Single edits to a minibinder against a thioredoxin-family protein

The starting design is an 85-residue minibinder that lays its first helix across a largely loop-built surface of the target, a thiol-disulfide isomerase/thioredoxin. All structures and effects described here come from prediction, and none from binding experiments.

Target sequence: MKYLLSALFVVITLSSFAQTQYEVIEKSGRRILKGIINRDLLANDTTFKWFRQQQEGYKPDTEIVSNIKSKAAEVQYLVFGGTWCGDTRFLLPKFYSLLDAAGVNEDRVSLVAVDYSKKTIGNLSEAFNIQRVPTFIVLKDGKEVGRVVEYGTTGQWDKEISEIVSGKK

Starting design: GFERYSYYYKDGRFYIVDDEGEYYDADDFSPEELRELGKHLLLRTIVRVRDELGKEEYREYTRALFELMKDFFGLSDEFLEKVLQ

Backbone model:
């Protein structure tokens, strides 16, 4: 069982999630997604209107965009978020705006939704040691080269992602 | 996790409250937990205004908030230096 789960995790991190596999949890008027999702599920559903709303007003620094663009064909992103989570609702839409500005193909992003206990399909949150969301994992050649948890260590979550992507310190 | 907490400052005191309206004192946390929560809360606050403020105004806001929070949450000057780099 561990080997099958490990193999699944490797496959997921090496290839973008072209398909979805998720469940919907309805709790206290909230619609919570749990599993493998994509941007369209959030952007095209009025239940998640915060997605498009939180993209407004965000203008990533040109140097940050340039650093991400320079590696757009080399990196993959594995992102864990919670549709119930205020930090995810604030950051995740802006993350997609950043990648769009940098010309990053959406196929480079695997998006995983967790429930309130930070659990999801395939024990993915355990396998990647996800304790807080959002978590943005940067992969090169299928190997994690760094991650940014929530607002990062400095609040400059987008700059920190760009530094991991570009290899600049 | 920390996402469930918010804070406010009133009459010289900090109040920590969760998403169910329950209040917490500093003694409800270990010193390390309180410090890490304080870092999270400070970062959450400043990031939400970063795109609305000019660069210098953002730095001044960040310093003011840090000075307000540092003693209660046990935040270090080193943390502020990292945030302002």
């Amino acid at each position: 069982m561990k080997y099958l789960l490990s193999a699944l995790f490797v496959v997921i991190t090496l290839s973008s999630f072209a398909q979805t596999q998720y469940e919907v949890i309805e709790k206290s008027g909230r619609r919570i997604l749990k599993g493998i999702i994509n941007r369209d599920l959030l952007a095209n559903d009025t239940t998640f209107k915060w997605f498009r709303q939180q993209q407004e007003g965000y203008k990533p620094d040109t140097e940050i965009v340039s650093n991400i663009k320079s590696k757009a064909a080399e990196v993959q992103y594995l992102v864990f978020g919670g549709t119930w989570c205020g930090d995810t609702r604030f950051l995740l839409p802006k993350f997609y705006s950043l990648l769009d500005a940098a010309g990053v193909n959406e196929d480079r992003v695997s998006l995983v939704a967790v429930d309130y206990s930070k659990k999801t399909i395939g024990n993915l949150s355990e396998a990647f040691n996800i304790q807080r969301v959002p978590t943005f994992i940067v992969l090169k050649d299928g190997k994690e080269v760094g991650r940014v948890v929530e607002y990062g260590t400095t609040g400059q979550w987008d700059k920190e992602i760009s530094e991991i992507v570009s290899g600049k310190k | 996790g920390f996402e469930r907490y918010s804070y406010y400052y009133k009459d010289g005191r900090f109040y920590i409250v969760d998403d169910e309206g329950e209040y917490y004192d500093a003694d409800d946390f270990s010193p390390e937990e309180l410090r890490e929560l304080g870092k999270h809360l400070l970062l959450r606050t400043i990031v939400r205004v970063r795109d609305e403020l000019g660069k210098e105004e953002y730095r001044e806001y960040t310093r003011a908030l840090f000075e307000l929070m540092k003693d209660f949450f046990g935040l270090s000057d080193e943390f502020l230096e990292k945030v302002l780099q």

Along that helix, binder H40, R44 and V47 lie against target Y151, with V47 also reaching F90, and binder L43 rests on target T154. Binder R44 and R48 form salt bridges with target D87, and binder R50 forms one with target D158. Near the binder's N-terminus, F2 meets target R132, while E3 touches target W84 and pairs with K118 despite the nearby like charge of E150. Each edit is made to the binder and compared with the running best, initially this design.

The first edit, Y23E, replaces a tyrosine on the third strand that has no consistent contact with the target. The design scores below the start. Glutamate makes no contact either, but elsewhere binder F2 loses target R132, E3 loses W84, and R48 loses a hydrogen bond to Y151. The tyrosine may support the binder's own fold and so position the interface indirectly.

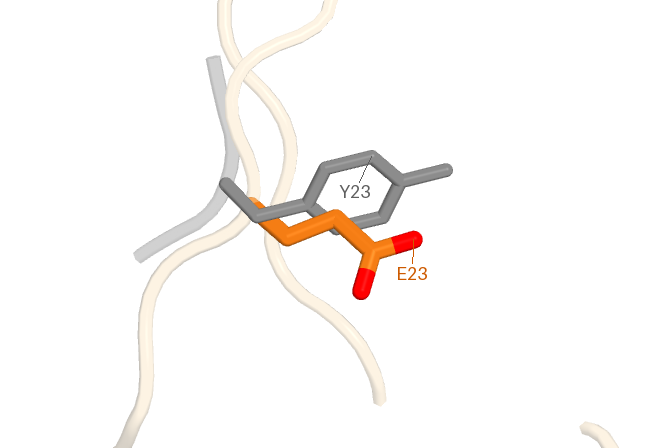
Y23E, with no target residue near enough to draw; in the close-ups the old side chain is gray, the new one orange and the target's residues blue. Dashes in these pictures mark polar contacts in a single prediction; the discussion ignores those that don't recur across predictions.

R48L changes a first-helix arginine that pairs with target D87, lies against F90, and hydrogen-bonds to Y151 and the backbone of G86. The predicted effect is strongly negative. Leucine keeps only the F90 contact, and a new one between binder E3 and target C85 does not compensate. The likely cost is the guanidinium group, whose charge and hydrogen bonds a hydrocarbon cannot supply.

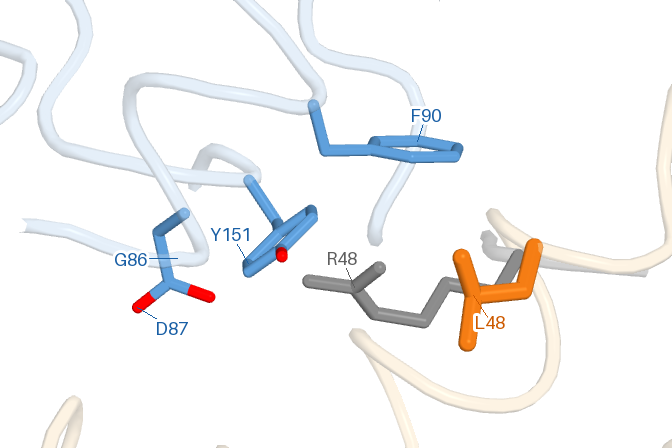
R48L with target G86, D87, F90 and Y151.

In F79G, the residue replaced is a third-helix phenylalanine that only grazes target T153. This design ranks far worse than the start, and the model cannot place it on the target with confidence. So marginal a contact hardly explains the loss. More plausibly, the ring helps hold the binder's helices together, and glycine both leaves a cavity and favors a helix poorly.

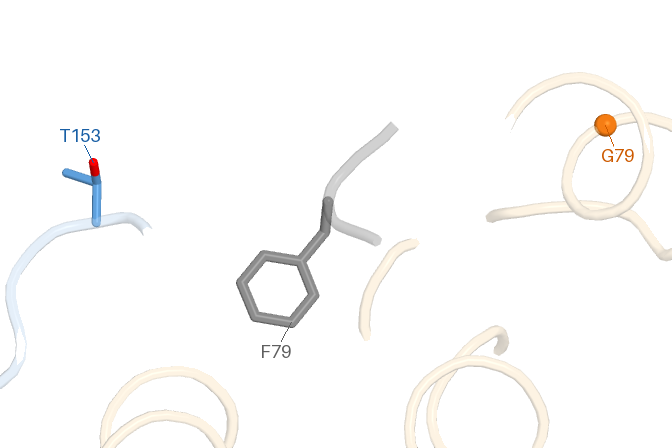
F79G, laid onto the earlier design's pose, with target T153.

R4K alters a loop arginine that makes no lasting contact with the target. The edit is predicted to be harmless, though it brings no gain. Lysine also stays free of the target and keeps the positive charge, so little changes.

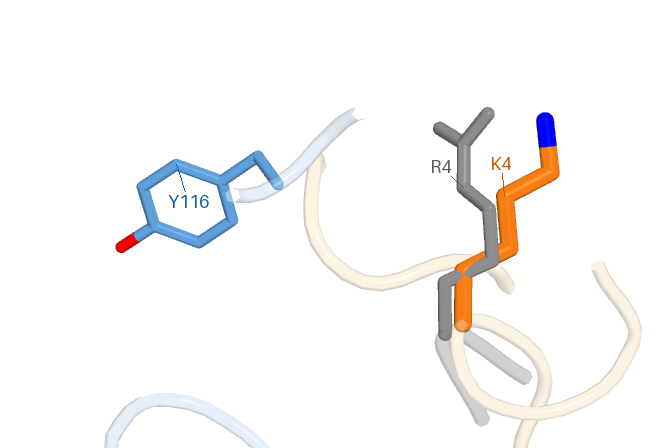
R4K with target Y116.

H40W enlarges the first-helix histidine that lies against target Y151. It is predicted to impair binding. Tryptophan retains Y151 and both touches and hydrogen-bonds to target E150, but binder E3 loses its contact with target W84. The double ring may be too bulky to fit without shifting its neighbors, and an added hydrogen bond evidently does not guarantee a better design.

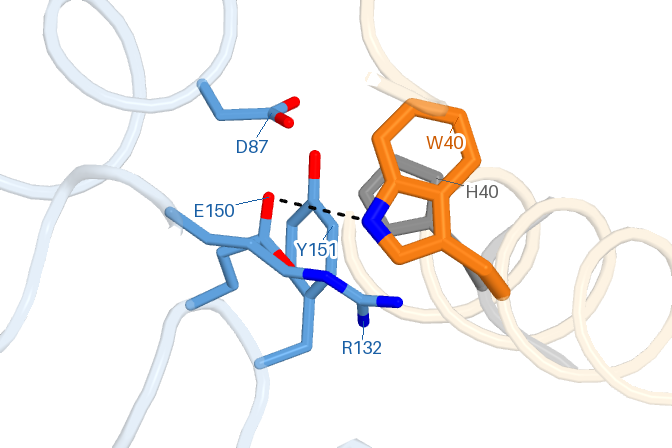
H40W with target D87, R132, E150 and Y151.

L43Q puts an amide in place of the first-helix leucine resting on target T154. The result scores far below the start. No reliable bound arrangement emerges, so the glutamine's contacts cannot be read. A reasonable inference is that this stretch of target loop needs a nonpolar partner, and that burying a polar group against it is costly.

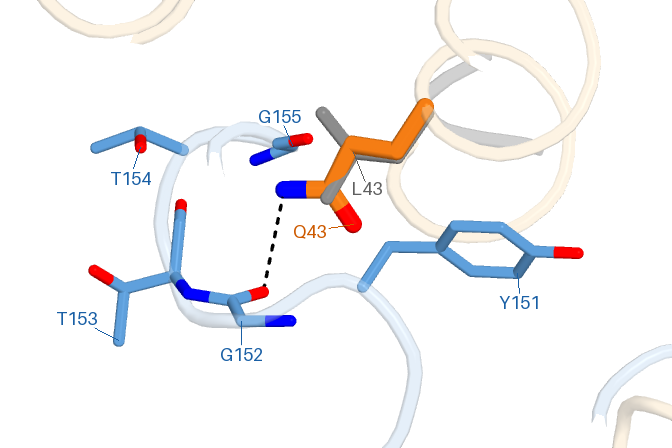
L43Q with target Y151, G152, T153, T154 and G155.

G54S adds a small side chain in the loop after the first helix, where the glycine has no regular contact with the target. The design ranks better and becomes the running best, so S54 is carried forward. Serine does not engage the target either, and binder V47 loses its contact with target F90. The contacts do not explain the gain, although serine might make the loop less flexible.

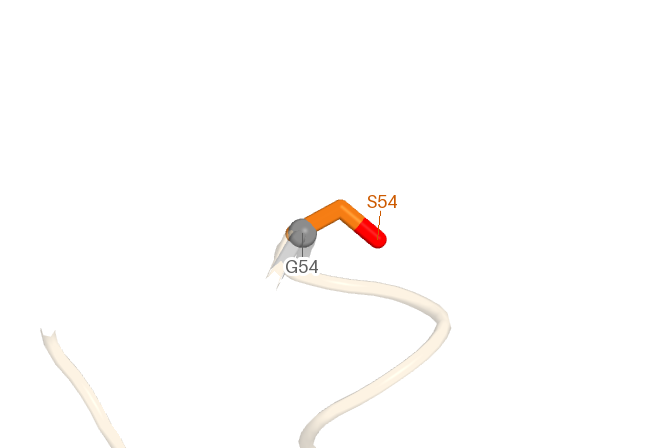
G54S, with no target residue near enough to draw.

On this background, K82R exchanges a third-helix lysine that brushes target T154. The design scores about level with the running best, and the edit is not kept. Arginine brushes T154 just as lightly, suggesting that either long, positive side chain serves at this edge of the interface.

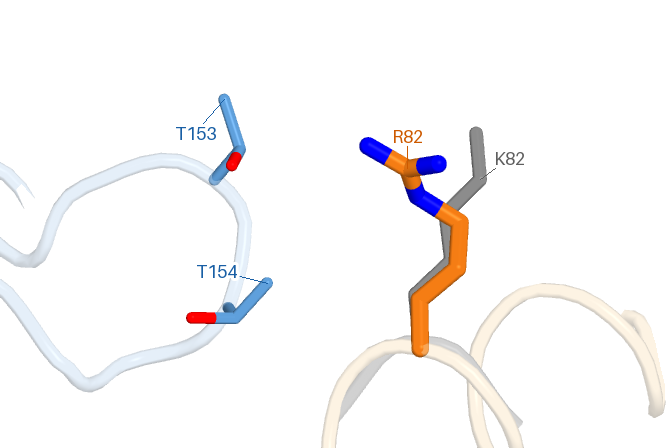
K82R with target T153 and T154.

L43R returns to the leucine that, in the running best, lies against target T154 and G155. The edit is predicted to be very harmful. Arginine touches target Y151, T153 and G155 and hydrogen-bonds to the backbone of G152 and T153, but it gives up T154. Since glutamine also fares badly, the position probably needs leucine's compact, hydrophobic shape, which backbone hydrogen bonds do not replace.

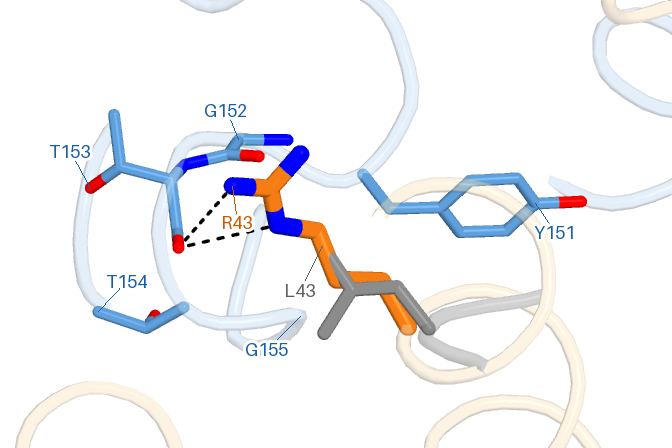
L43R with target Y151, G152, T153, T154 and G155.

H40F replaces a histidine that now hydrogen-bonds to target D87, R132 and E150 as well as lying against Y151. The edit is predicted to improve binding, and the new running best carries G54S+H40F. Phenylalanine forgoes those hydrogen bonds and sits against E150 and Y151. A single nonpolar ring may cover this surface at a lower cost of shedding water than histidine, and without tryptophan's bulk, although tryptophan was tried only before S54 was present.

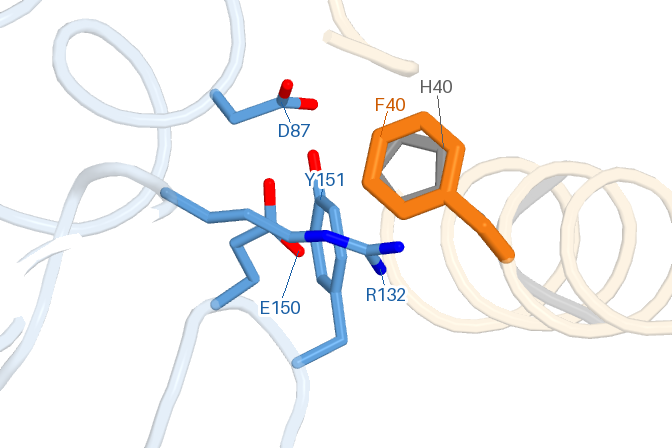
H40F with target D87, R132, E150 and Y151.

V47I adds one carbon to a first-helix valine that contacts target Y151 and G155. The design ranks far worse than the running best. Isoleucine keeps both contacts and reaches target W157, while binder L43 gains a contact with G155 and binder R50 a hydrogen bond to Q156. These additions do not account for the loss. The space may be so tight that a larger side chain pushes the helix out of its preferred position.

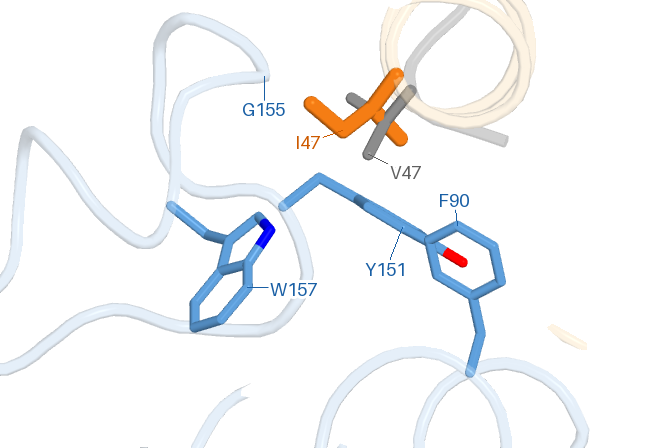
V47I with target F90, Y151, G155 and W157.

D51N removes the charge from a first-helix aspartate that lies against target Y58. Its predicted effect is negative. Asparagine only skims target G57, Y58 and K94. Because the two side chains are similar in size, the charge probably matters, perhaps through attraction to K94, though the aspartate shows no salt bridge to it.

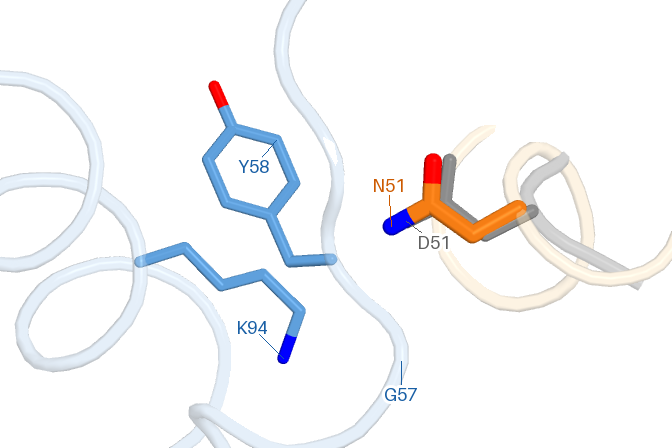
D51N with target G57, Y58 and K94.

F2N replaces the phenylalanine near the N-terminus, which at this stage makes only glancing contact with target R132. The predicted effect is neutral, and the running best is unchanged. Asparagine makes no persistent contact with the target, which suggests that the ring contributes little here.

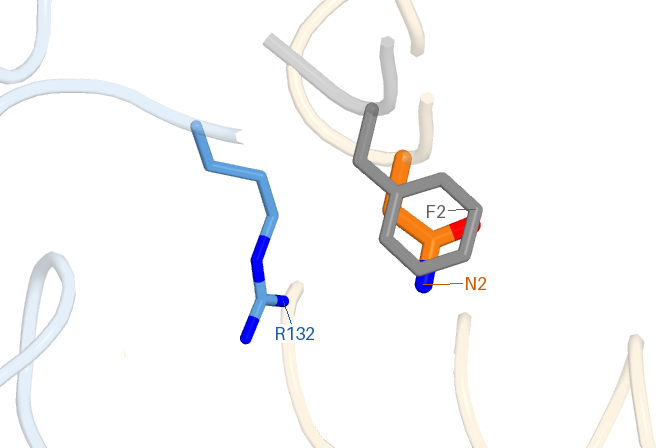
F2N with target R132.

D51K reverses the charge of the aspartate beside target Y58. The design scores far below the running best, and its placement on the target is too uncertain to assign contacts. A longer, positive side chain could crowd Y58 or be repelled by target K94. The progression from aspartate through asparagine to lysine is consistent with a preference for negative charge.

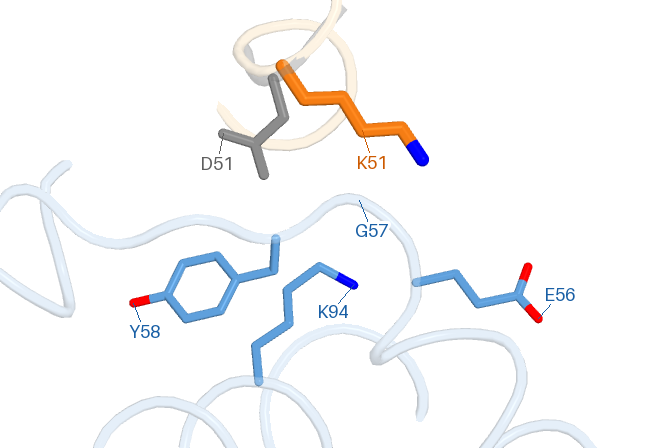
D51K with target E56, G57, Y58 and K94.

K10E reverses the charge of a first-strand lysine that does not regularly meet the target. The design ranks about the same, and the edit is not kept. Glutamate likewise stays clear of the target, so the charge at this position appears to matter little.

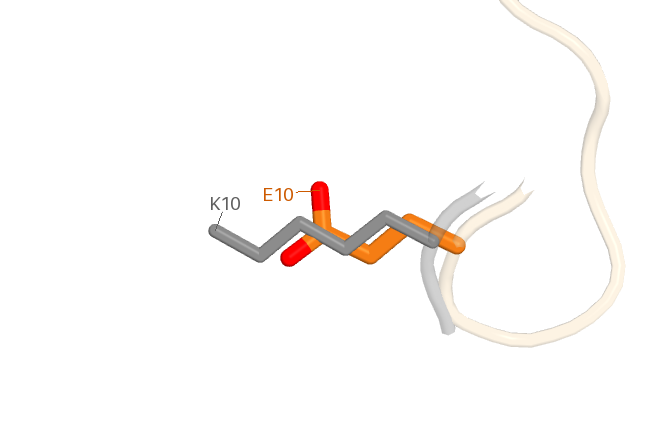
K10E, with no target residue near enough to draw.

The best design overall is G54S+H40F, which ranks better than the start and has a confidently predicted interface.

Final design: GFERYSYYYKDGRFYIVDDEGEYYDADDFSPEELRELGKFLLLRTIVRVRDELSKEEYREYTRALFELMKDFFGLSDEFLEKVLQ

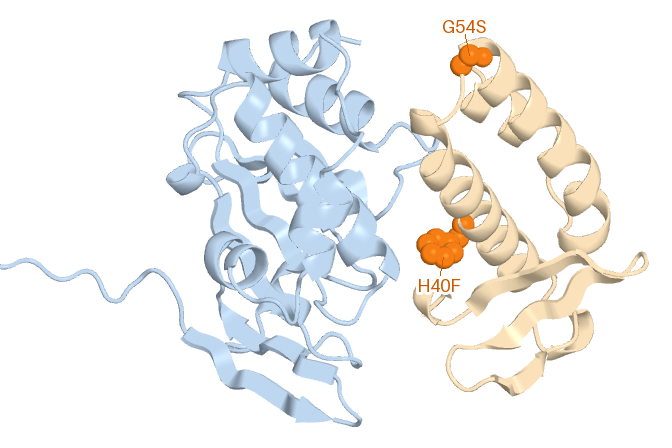
The whole final complex, with the target in pale blue, the binder in pale orange and the side chains that differ from the start as orange spheres.

For this target, the predictions favor a helix that covers Y151 and its loop with closely sized nonpolar side chains: binder F40 against target E150 and Y151, L43 against T154, and V47 against Y151 and G155. Beside these, they favor arginine at binder position 48, bonded to target G86, D87 and Y151, and aspartate at 51, next to target Y58. The final model also has salt bridges from binder R44, R50 and E3 to target D87, D158 and K118, respectively, and a hydrogen bond from binder D19 to target Y116, although no edit tests these.

Away from the interface, the predictions favor serine at binder position 54 and retention of the aromatic Y23 and F79, while positions 2, 4, 10 and 82 tolerate the substitutions tried. They argue against tryptophan at 40, polar or charged side chains at 43, extra bulk at 47, loss of the arginine at 48, and removal or reversal of the negative charge at 51, even where such an edit adds contacts.